A binder for this site on a DUF3489 domain-containing protein from Rhodobacterales faces a mixed chemical problem. Nonpolar side chains lie among charged and polar ones, spread over helix, strand and loop. Burying the nonpolar groups is generally favorable, but any polar group buried with them gives up its water and needs another partner.

The target sequence: MAISTQKRAPRSNAGAGGRITKKDQLIKLLGQKNGADIKAISDKFGWQLHSTRAALSGLRKAGYELDTQKLEGKPARYTILSIPPLAEVQLDAA

The starting binder, a nanobody of 113 residues: EVQLVESGGGVVQPGGSLRLSCVASRIGGDIYLVAWYRQTPGNQRDWLATINYNGYPTYADSVKGRFTVSRDNAKNTVYLQMNSLRPEDTALYYCRDPINDYWGQGTLVTVSS

Backbone model:
Amino acid sequence: MAISTQKRAPRSNAGAGGRITKKDQLIKLLGQKNGADIKAISDKFGWQLHSTRAALSGLRKAGYELDTQKLEGKPARYTILSIPPLAEVQLDAA
Amino acid sequence: EVQLVESGGGVVQPGGSLRLSCVASRIGGDIYLVAWYRQTPGNQRDWLATINYNGYPTYADSVKGRFTVSRDNAKNTVYLQMNSLRPEDTALYYCRDPINDYWGQGTLVTVSS
């Protein structure tokens, strides 16, 4: 089948960065083994810290559960605990 | 590319238990987030549980206390232990990698007296 390695209309596999949003890139970053600290997130996306905090707040408002680890003298580290139930039902990411 | 395969579905009486498995195959990487869903005929898929790479589980209220999600990263496998099963738990159960948007084929669970 010609689509065996190609997904439906949205390109969700590895490919050009323009096929996935910055929100999707942030989710992938936070989903890695140890998540990411706020400085690493900011550096990766070229964001100021307040923009990174706003993006993280936006994920929480969208229904993502994030763990925040704050150790004295270290940047806050964020890890995804869970995903929004309703967003996964729509299958638009397929 | 990730391929997810569910197994462990079957027929069980009310009050019974069943353990589903979701085995991930992946060249060159790990599966970080895995989520379980179920679907009954004529309805959308319902989220049940999510587990992150470190084993942190989350649950929908409808299954909290009855279902337990766990993982074995050495085997690239995620489990869904389902206890105190009820007829309304009858459904096709799917695992999903929500980061990369891959779904398994589903495994059927029938809870019937």

Residues are numbered sequentially along each chain, not by an antibody scheme. Every structure and outcome here is computed, not measured, and rests on an assessment of the modelled interface. Each step edits the current lead, meaning the best design so far, and is compared with it.

The first step puts glutamine in place of Thr58, a residue in the binder's CDR2 loop that rests against target Ser82 and hydrogen-bonds to it. The predicted verdict is that binding worsens. The variant cannot be placed on the target with confidence, so its contacts are unknown. A longer, more flexible side chain may fit poorly here, but that is conjecture. The starting design remains the current lead.

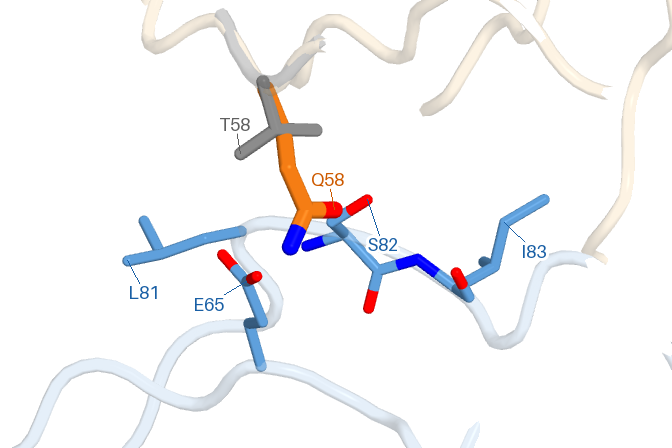
Glutamine (orange) in place of Thr58 (gray), laid onto the earlier pose, with target Glu65, Leu81, Ser82 and Ile83 in blue. These views use one predicted model apiece and draw its polar contacts as dashes; the text goes by what most predictions agree on, which may be fewer bonds.

The next step makes two edits in CDR1: leucine in place of Ile31, which has no stable contact, and phenylalanine in place of Leu33, which lies against target Ile80. In this variant, the modelled interaction is strengthened. Leu31 also lacks a stable contact, while Phe33 spans target Gly31, Ile80 and Ile83. The binder shifts, bringing its Asn54 onto target Lys33 and its Ile99 onto target Ile83, and drawing its Tyr32 off target Gly31 and Lys33. The broad ring plausibly covers this nonpolar patch better, although neither edit is tested alone. Both are carried forward.

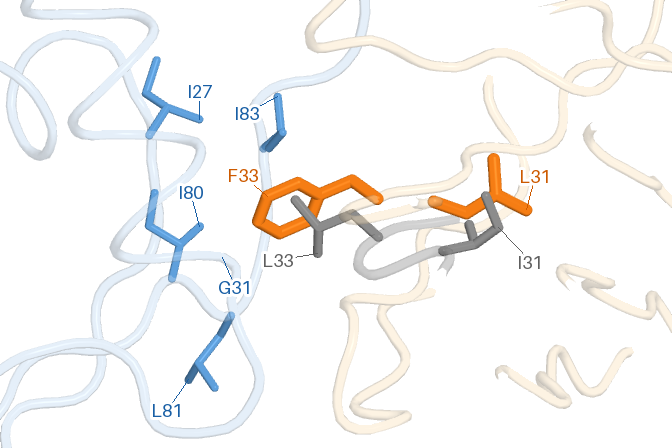
Leucine in place of Ile31 and phenylalanine in place of Leu33, with target Ile27, Gly31, Ile80, Leu81 and Ile83.

Now isoleucine goes in place of Asn54, a CDR2 residue that touches target Lys33 and hydrogen-bonds to its backbone. With this edit, the complex is expected to form less readily. Isoleucine still touches the lysine but has no polar group to offer its backbone, a likely cost that a new bond from binder Asn52 to the backbone of target Leu81 does not seem to repay. Asn54 stays.

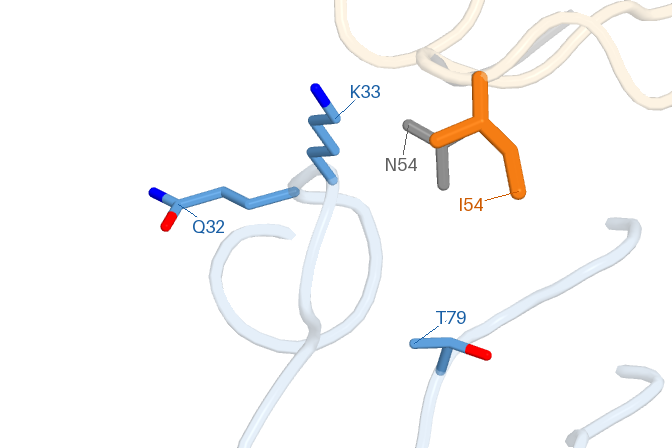
Isoleucine in place of Asn54, with target Gln32, Lys33 and Thr79.

Isoleucine is next tried in place of Thr58, which in the current lead only grazes target Glu65, Leu81 and Ser82. Predicted binding worsens. Ile58 settles against target Ser82 and the pose shifts, but no lost contact explains the result. Threonine's small size and hydroxyl may suit this partly polar spot better than either replacement, and it is retained.

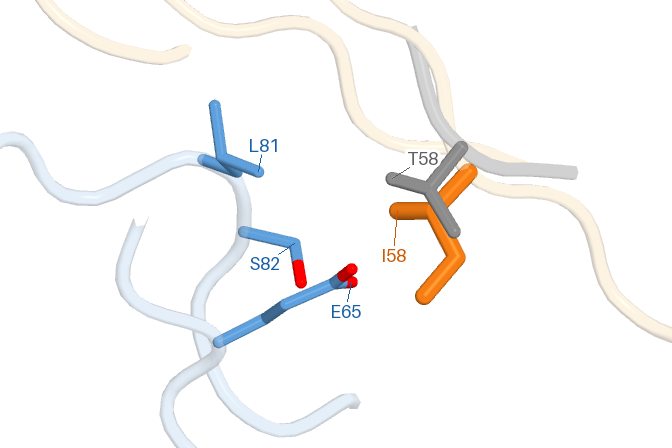
Isoleucine in place of Thr58, with target Glu65, Leu81 and Ser82.

The following step puts leucine in place of Tyr32, whose ring in CDR1 lies against target Lys28 and Gln32. The computed interaction is strengthened. Leu32 meets target Gly31 and Gln32, and as the pose adjusts, binder Tyr56 gains a hydrogen bond to target Glu65 while binder Ile99 leaves target Ile27. Glycine leaves the helix backbone exposed, and leucine may nestle there more closely than a rigid ring can. This variant becomes the current lead.

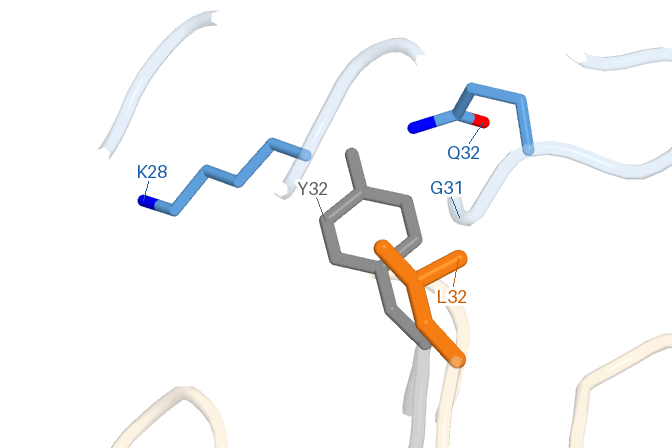
Leucine in place of Tyr32, with target Lys28, Gly31 and Gln32.

Then comes isoleucine in place of Leu32, the binder residue now touching target Gly31 and Gln32. If the binder takes this edit, the complex is predicted to form less readily. Ile32 reaches only the glycine. Because the two side chains are isomers, shape is the likely cause: isoleucine branches nearer the backbone and carries less bulk at its tip. Leucine is kept.

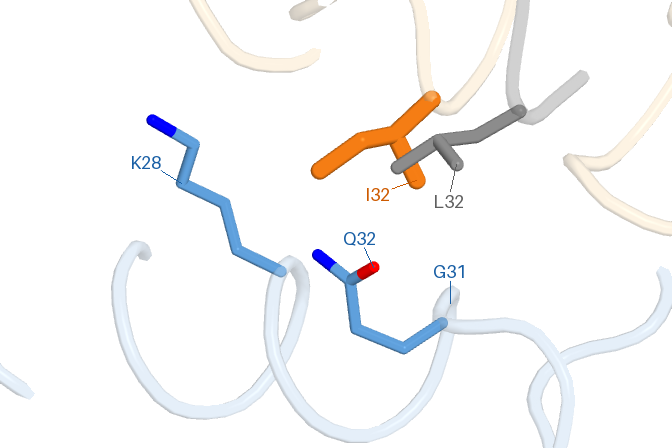
Isoleucine in place of Leu32, with target Lys28, Gly31 and Gln32.

In CDR3, phenylalanine goes in place of Arg96, which just brushes target Leu86. The modelled verdict is improved binding. The pose shifts and Phe96 packs against that leucine. An aromatic ring can bury a nonpolar neighbor without the cost of pulling a charge out of water, which probably explains the gain. The edit joins the current lead.

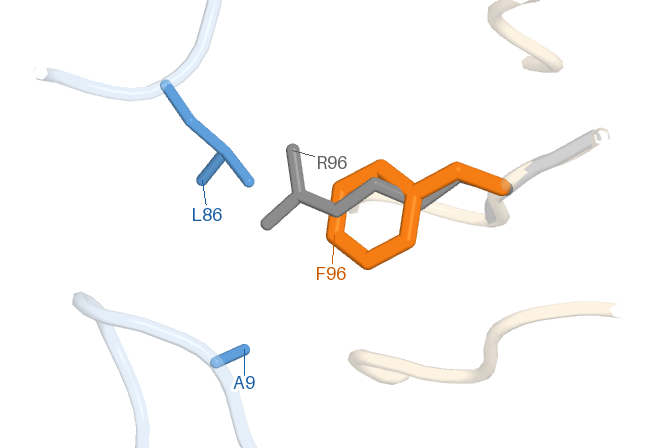
Phenylalanine in place of Arg96, with the old binder laid onto the new pose beside target Ala9 and Leu86.

The next edit is histidine in place of Tyr102, a CDR3 residue with no lasting hold on the target. The predicted interaction is preserved. Histidine finds no regular partner either, and a contact gained between binder Asp61 and target Ile3 makes no evident difference. The position seems to contribute little, and the current lead is unchanged.

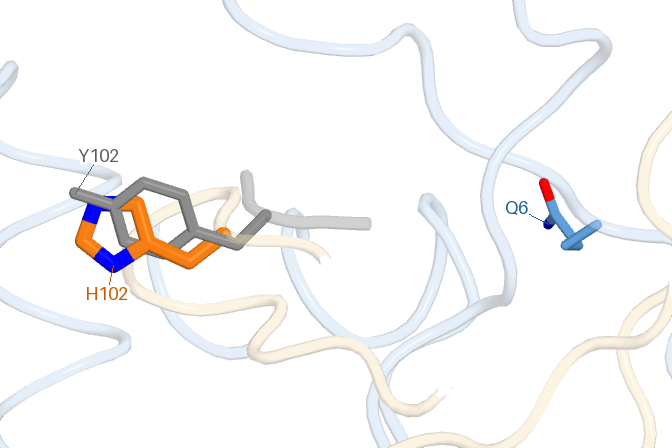
Histidine in place of Tyr102, with target Gln6.

Two edits follow together: arginine in place of Asn54, which bonds to the backbone of target Lys33, and arginine in place of Phe96, which covers target Leu86. The complex is expected to form far less readily. Each arginine touches the same partner in a shifted pose, but the backbone bond is gone. One positive charge now sits beside a lysine and another against a leucine. Both may hurt, though their shares cannot be separated, and neither edit is kept.

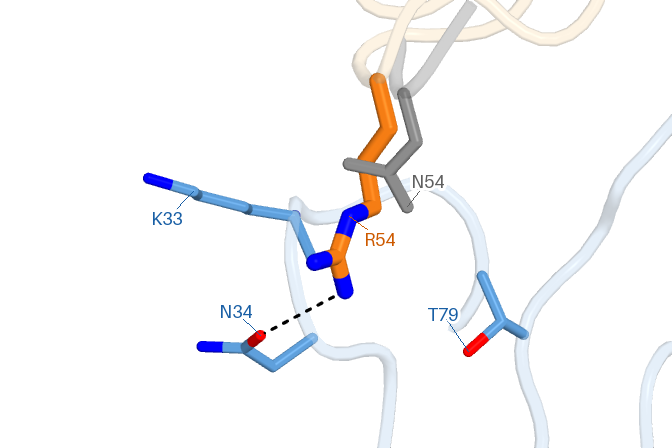
Arginine in place of Asn54, with target Lys33, Asn34 and Thr79.

Another step tries proline in place of Leu32, which in the current lead touches target Lys28, Gly31 and Gln32. Computed binding worsens. Pro32 keeps only the glycine, although binder Asp101 gains a bond to the backbone of target Arg11. Proline's compact ring probably cannot reach across the helix surface, and it may constrain the loop. Leu32 stays.

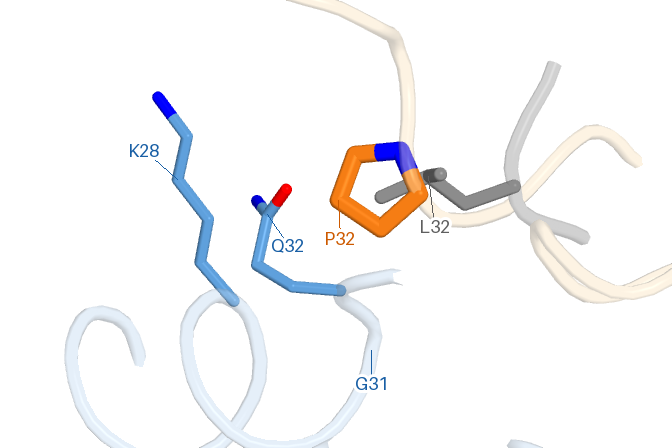
Proline in place of Leu32, with target Lys28, Gly31 and Gln32.

Next is aspartate in place of Pro98, a CDR3 residue that rests on target Ile83 and bonds through its backbone to target Arg11. The modelled interaction is preserved. Asp98 keeps both contacts and adds a backbone hydrogen bond and a salt bridge to target Arg8, and binder Asp101 bonds to the Arg11 backbone. However, binder Thr58 loses its bond to target Ser82, and binder Ile99 leaves target Ile83. Gains and losses may cancel, and exposed salt bridges are often worth little. Pro98 is retained.

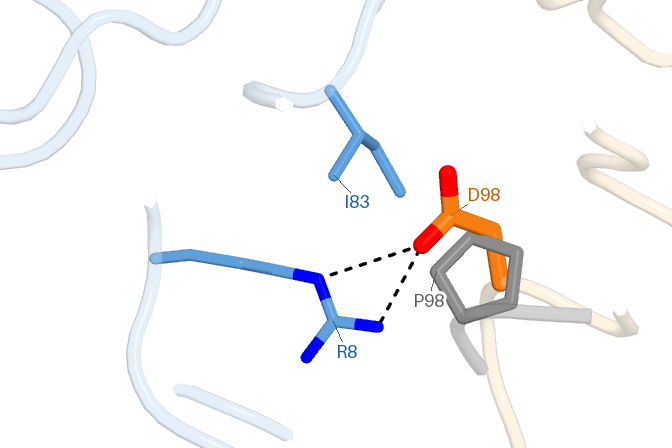
Aspartate in place of Pro98, with target Arg8 and Ile83.

Glycine then goes in place of Tyr56, the CDR2 residue that lies against target Leu81 and hydrogen-bonds to target Glu65. The complex is predicted to form far less readily. Gly56 holds neither partner. The pose shifts, binder Leu32 leaves target Lys28, and binder Asn52 moves its hydrogen bond from the backbone of target Ile80 to that of Leu81. Losing ring and hydroxyl together seems to unsettle the wider interface, and the edit is dropped.

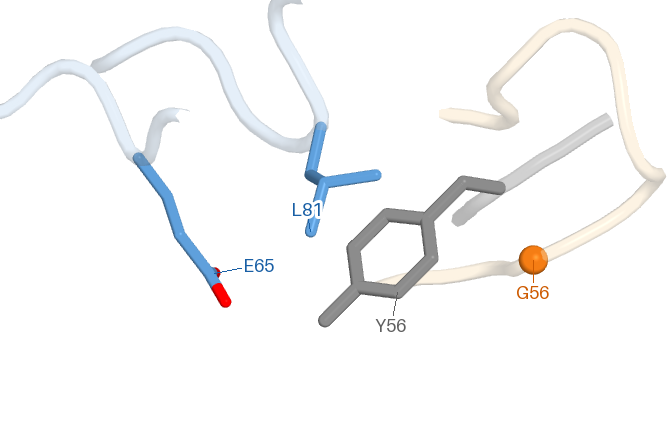
Glycine in place of Tyr56, with target Glu65 and Leu81.

The next step puts valine in place of Tyr56, again the partner of target Glu65 and Leu81. The predicted verdict is worse binding. Valine touches the leucine but cannot bond to the glutamate, and binder Asn52 no longer packs against that leucine. A small nonpolar group apparently does only part of tyrosine's job, so tyrosine stays.

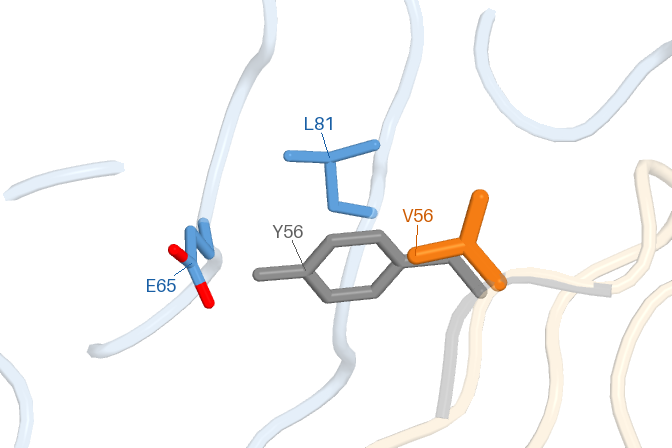
Valine in place of Tyr56, with target Glu65 and Leu81.

Back in CDR1, phenylalanine goes in place of Leu32, which touches target Lys28, Gly31 and Gln32, and tyrosine in place of Phe33, which touches target Gly31, Ile80 and Ile83. The computed interaction is greatly weakened. Phe32 has no stable contact. Tyr33 leaves the glycine, keeps both isoleucines, touches target Ser82 and bonds to the backbone of target Leu81 and Ser82, while binder Thr58 loses its hydrogen bond. The new bonds may not repay the lost grip on the helix, but neither edit can be blamed alone. Both are discarded.

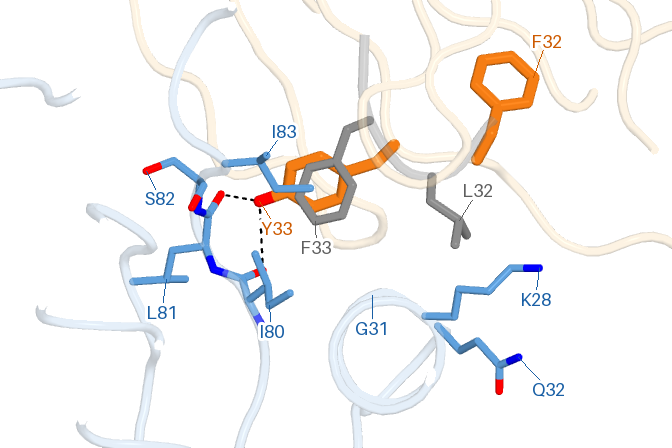
Phenylalanine in place of Leu32 and tyrosine in place of Phe33, with target Lys28, Gly31, Gln32 and Ile80 to Ile83.

Tyrosine is then tried in place of Phe96, the binder's contact with target Leu86. The complex is expected to form about as readily. Tyr96 covers the same leucine, suggesting that the ring does the work and the hydroxyl is merely tolerated. The current lead keeps phenylalanine.

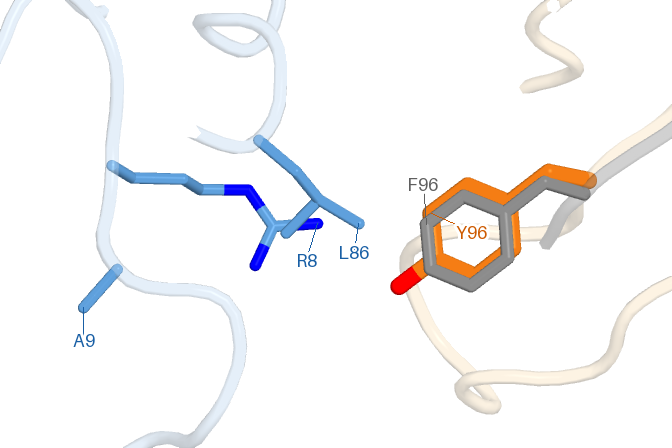
Tyrosine in place of Phe96, with target Arg8, Ala9 and Leu86.

A further step pairs methionine in place of Leu32, which touches target Lys28, Gly31 and Gln32, with glycine in place of Asp101, a CDR3 residue that skims target Arg11. Modelled binding worsens sharply. In the shifted pose, Met32 keeps the glycine and glutamine but misses the lysine, and Gly101 makes no lasting contact. These small losses hardly explain so large a drop. Added flexibility at either position may contribute, and neither edit is adopted.

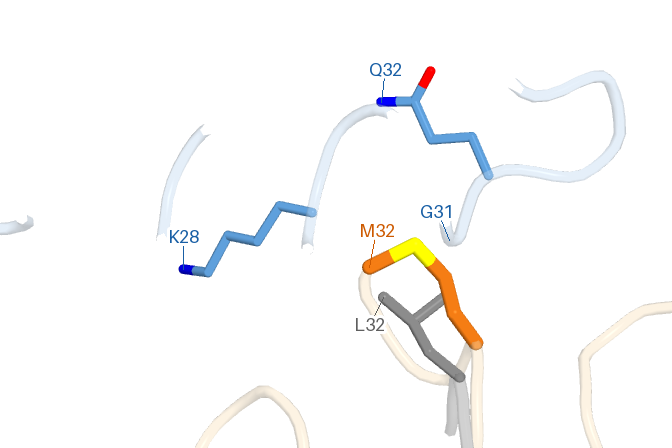
Methionine in place of Leu32, with target Lys28, Gly31 and Gln32.

Asparagine now goes in place of Tyr56, which bridges target Glu65 and Leu81. The predicted interaction is weakened. Asn56 touches the leucine but makes no bond to the glutamate, while binder Asp101 gains one to the backbone of target Arg11. Although polar, asparagine is probably too short to serve both partners. Tyr56 stays.

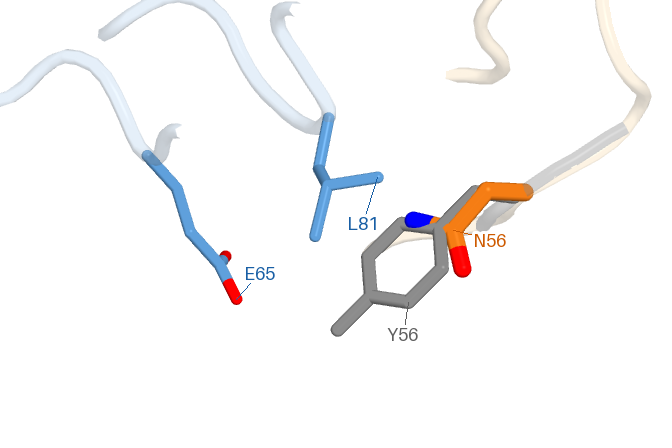
Asparagine in place of Tyr56, with target Glu65 and Leu81.

The best design overall carries Leu31, Leu32, Phe33 and Phe96. It is predicted to bind far better than the starting nanobody, and its interface is modelled with confidence.

Its sequence: EVQLVESGGGVVQPGGSLRLSCVASRIGGDLLFVAWYRQTPGNQRDWLATINYNGYPTYADSVKGRFTVSRDNAKNTVYLQMNSLRPEDTALYYCFDPINDYWGQGTLVTVSS

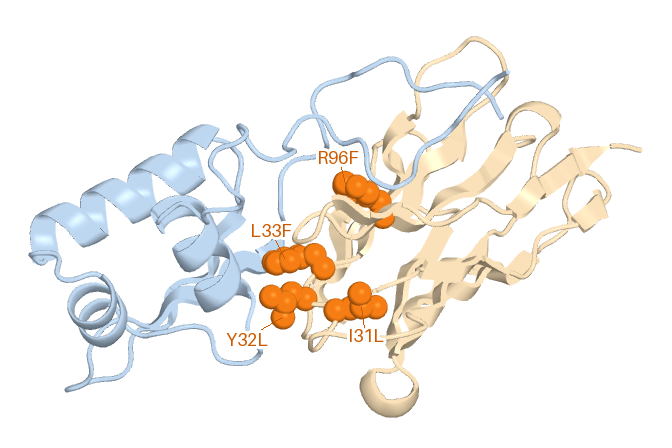
The whole final complex, with the target pale blue, the binder pale orange and the side chains that differ from the start as orange spheres.

For this target, the predictions favor closely fitted nonpolar side chains framed by specific hydrogen bonds. Binder position 32 does best with leucine against target Lys28, Gly31 and Gln32. Phenylalanine at 33 covers target Gly31, Ile80 and Ile83, though it is never tested alone, and either phenylalanine or tyrosine at 96 suits target Leu86. In CDR2, the models favor asparagine at 54 for the backbone of target Lys33, tyrosine at 56 to reach both Glu65 and Leu81, and threonine at 58 beside Ser82. Binder Asn52, Tyr53, Pro98 and Ile99 add support, as do framework residues along the target's loop from Pro85 to Glu88.

The predictions argue against isoleucine, proline or tyrosine at 32, smaller side chains at 56, longer or nonpolar ones at 58, loss of the hydrogen bond at 54, and arginine at 96. Histidine at 102 and aspartate at 98 are tolerated without predicted benefit, so an extra polar contact is no reason in itself to expect tighter binding.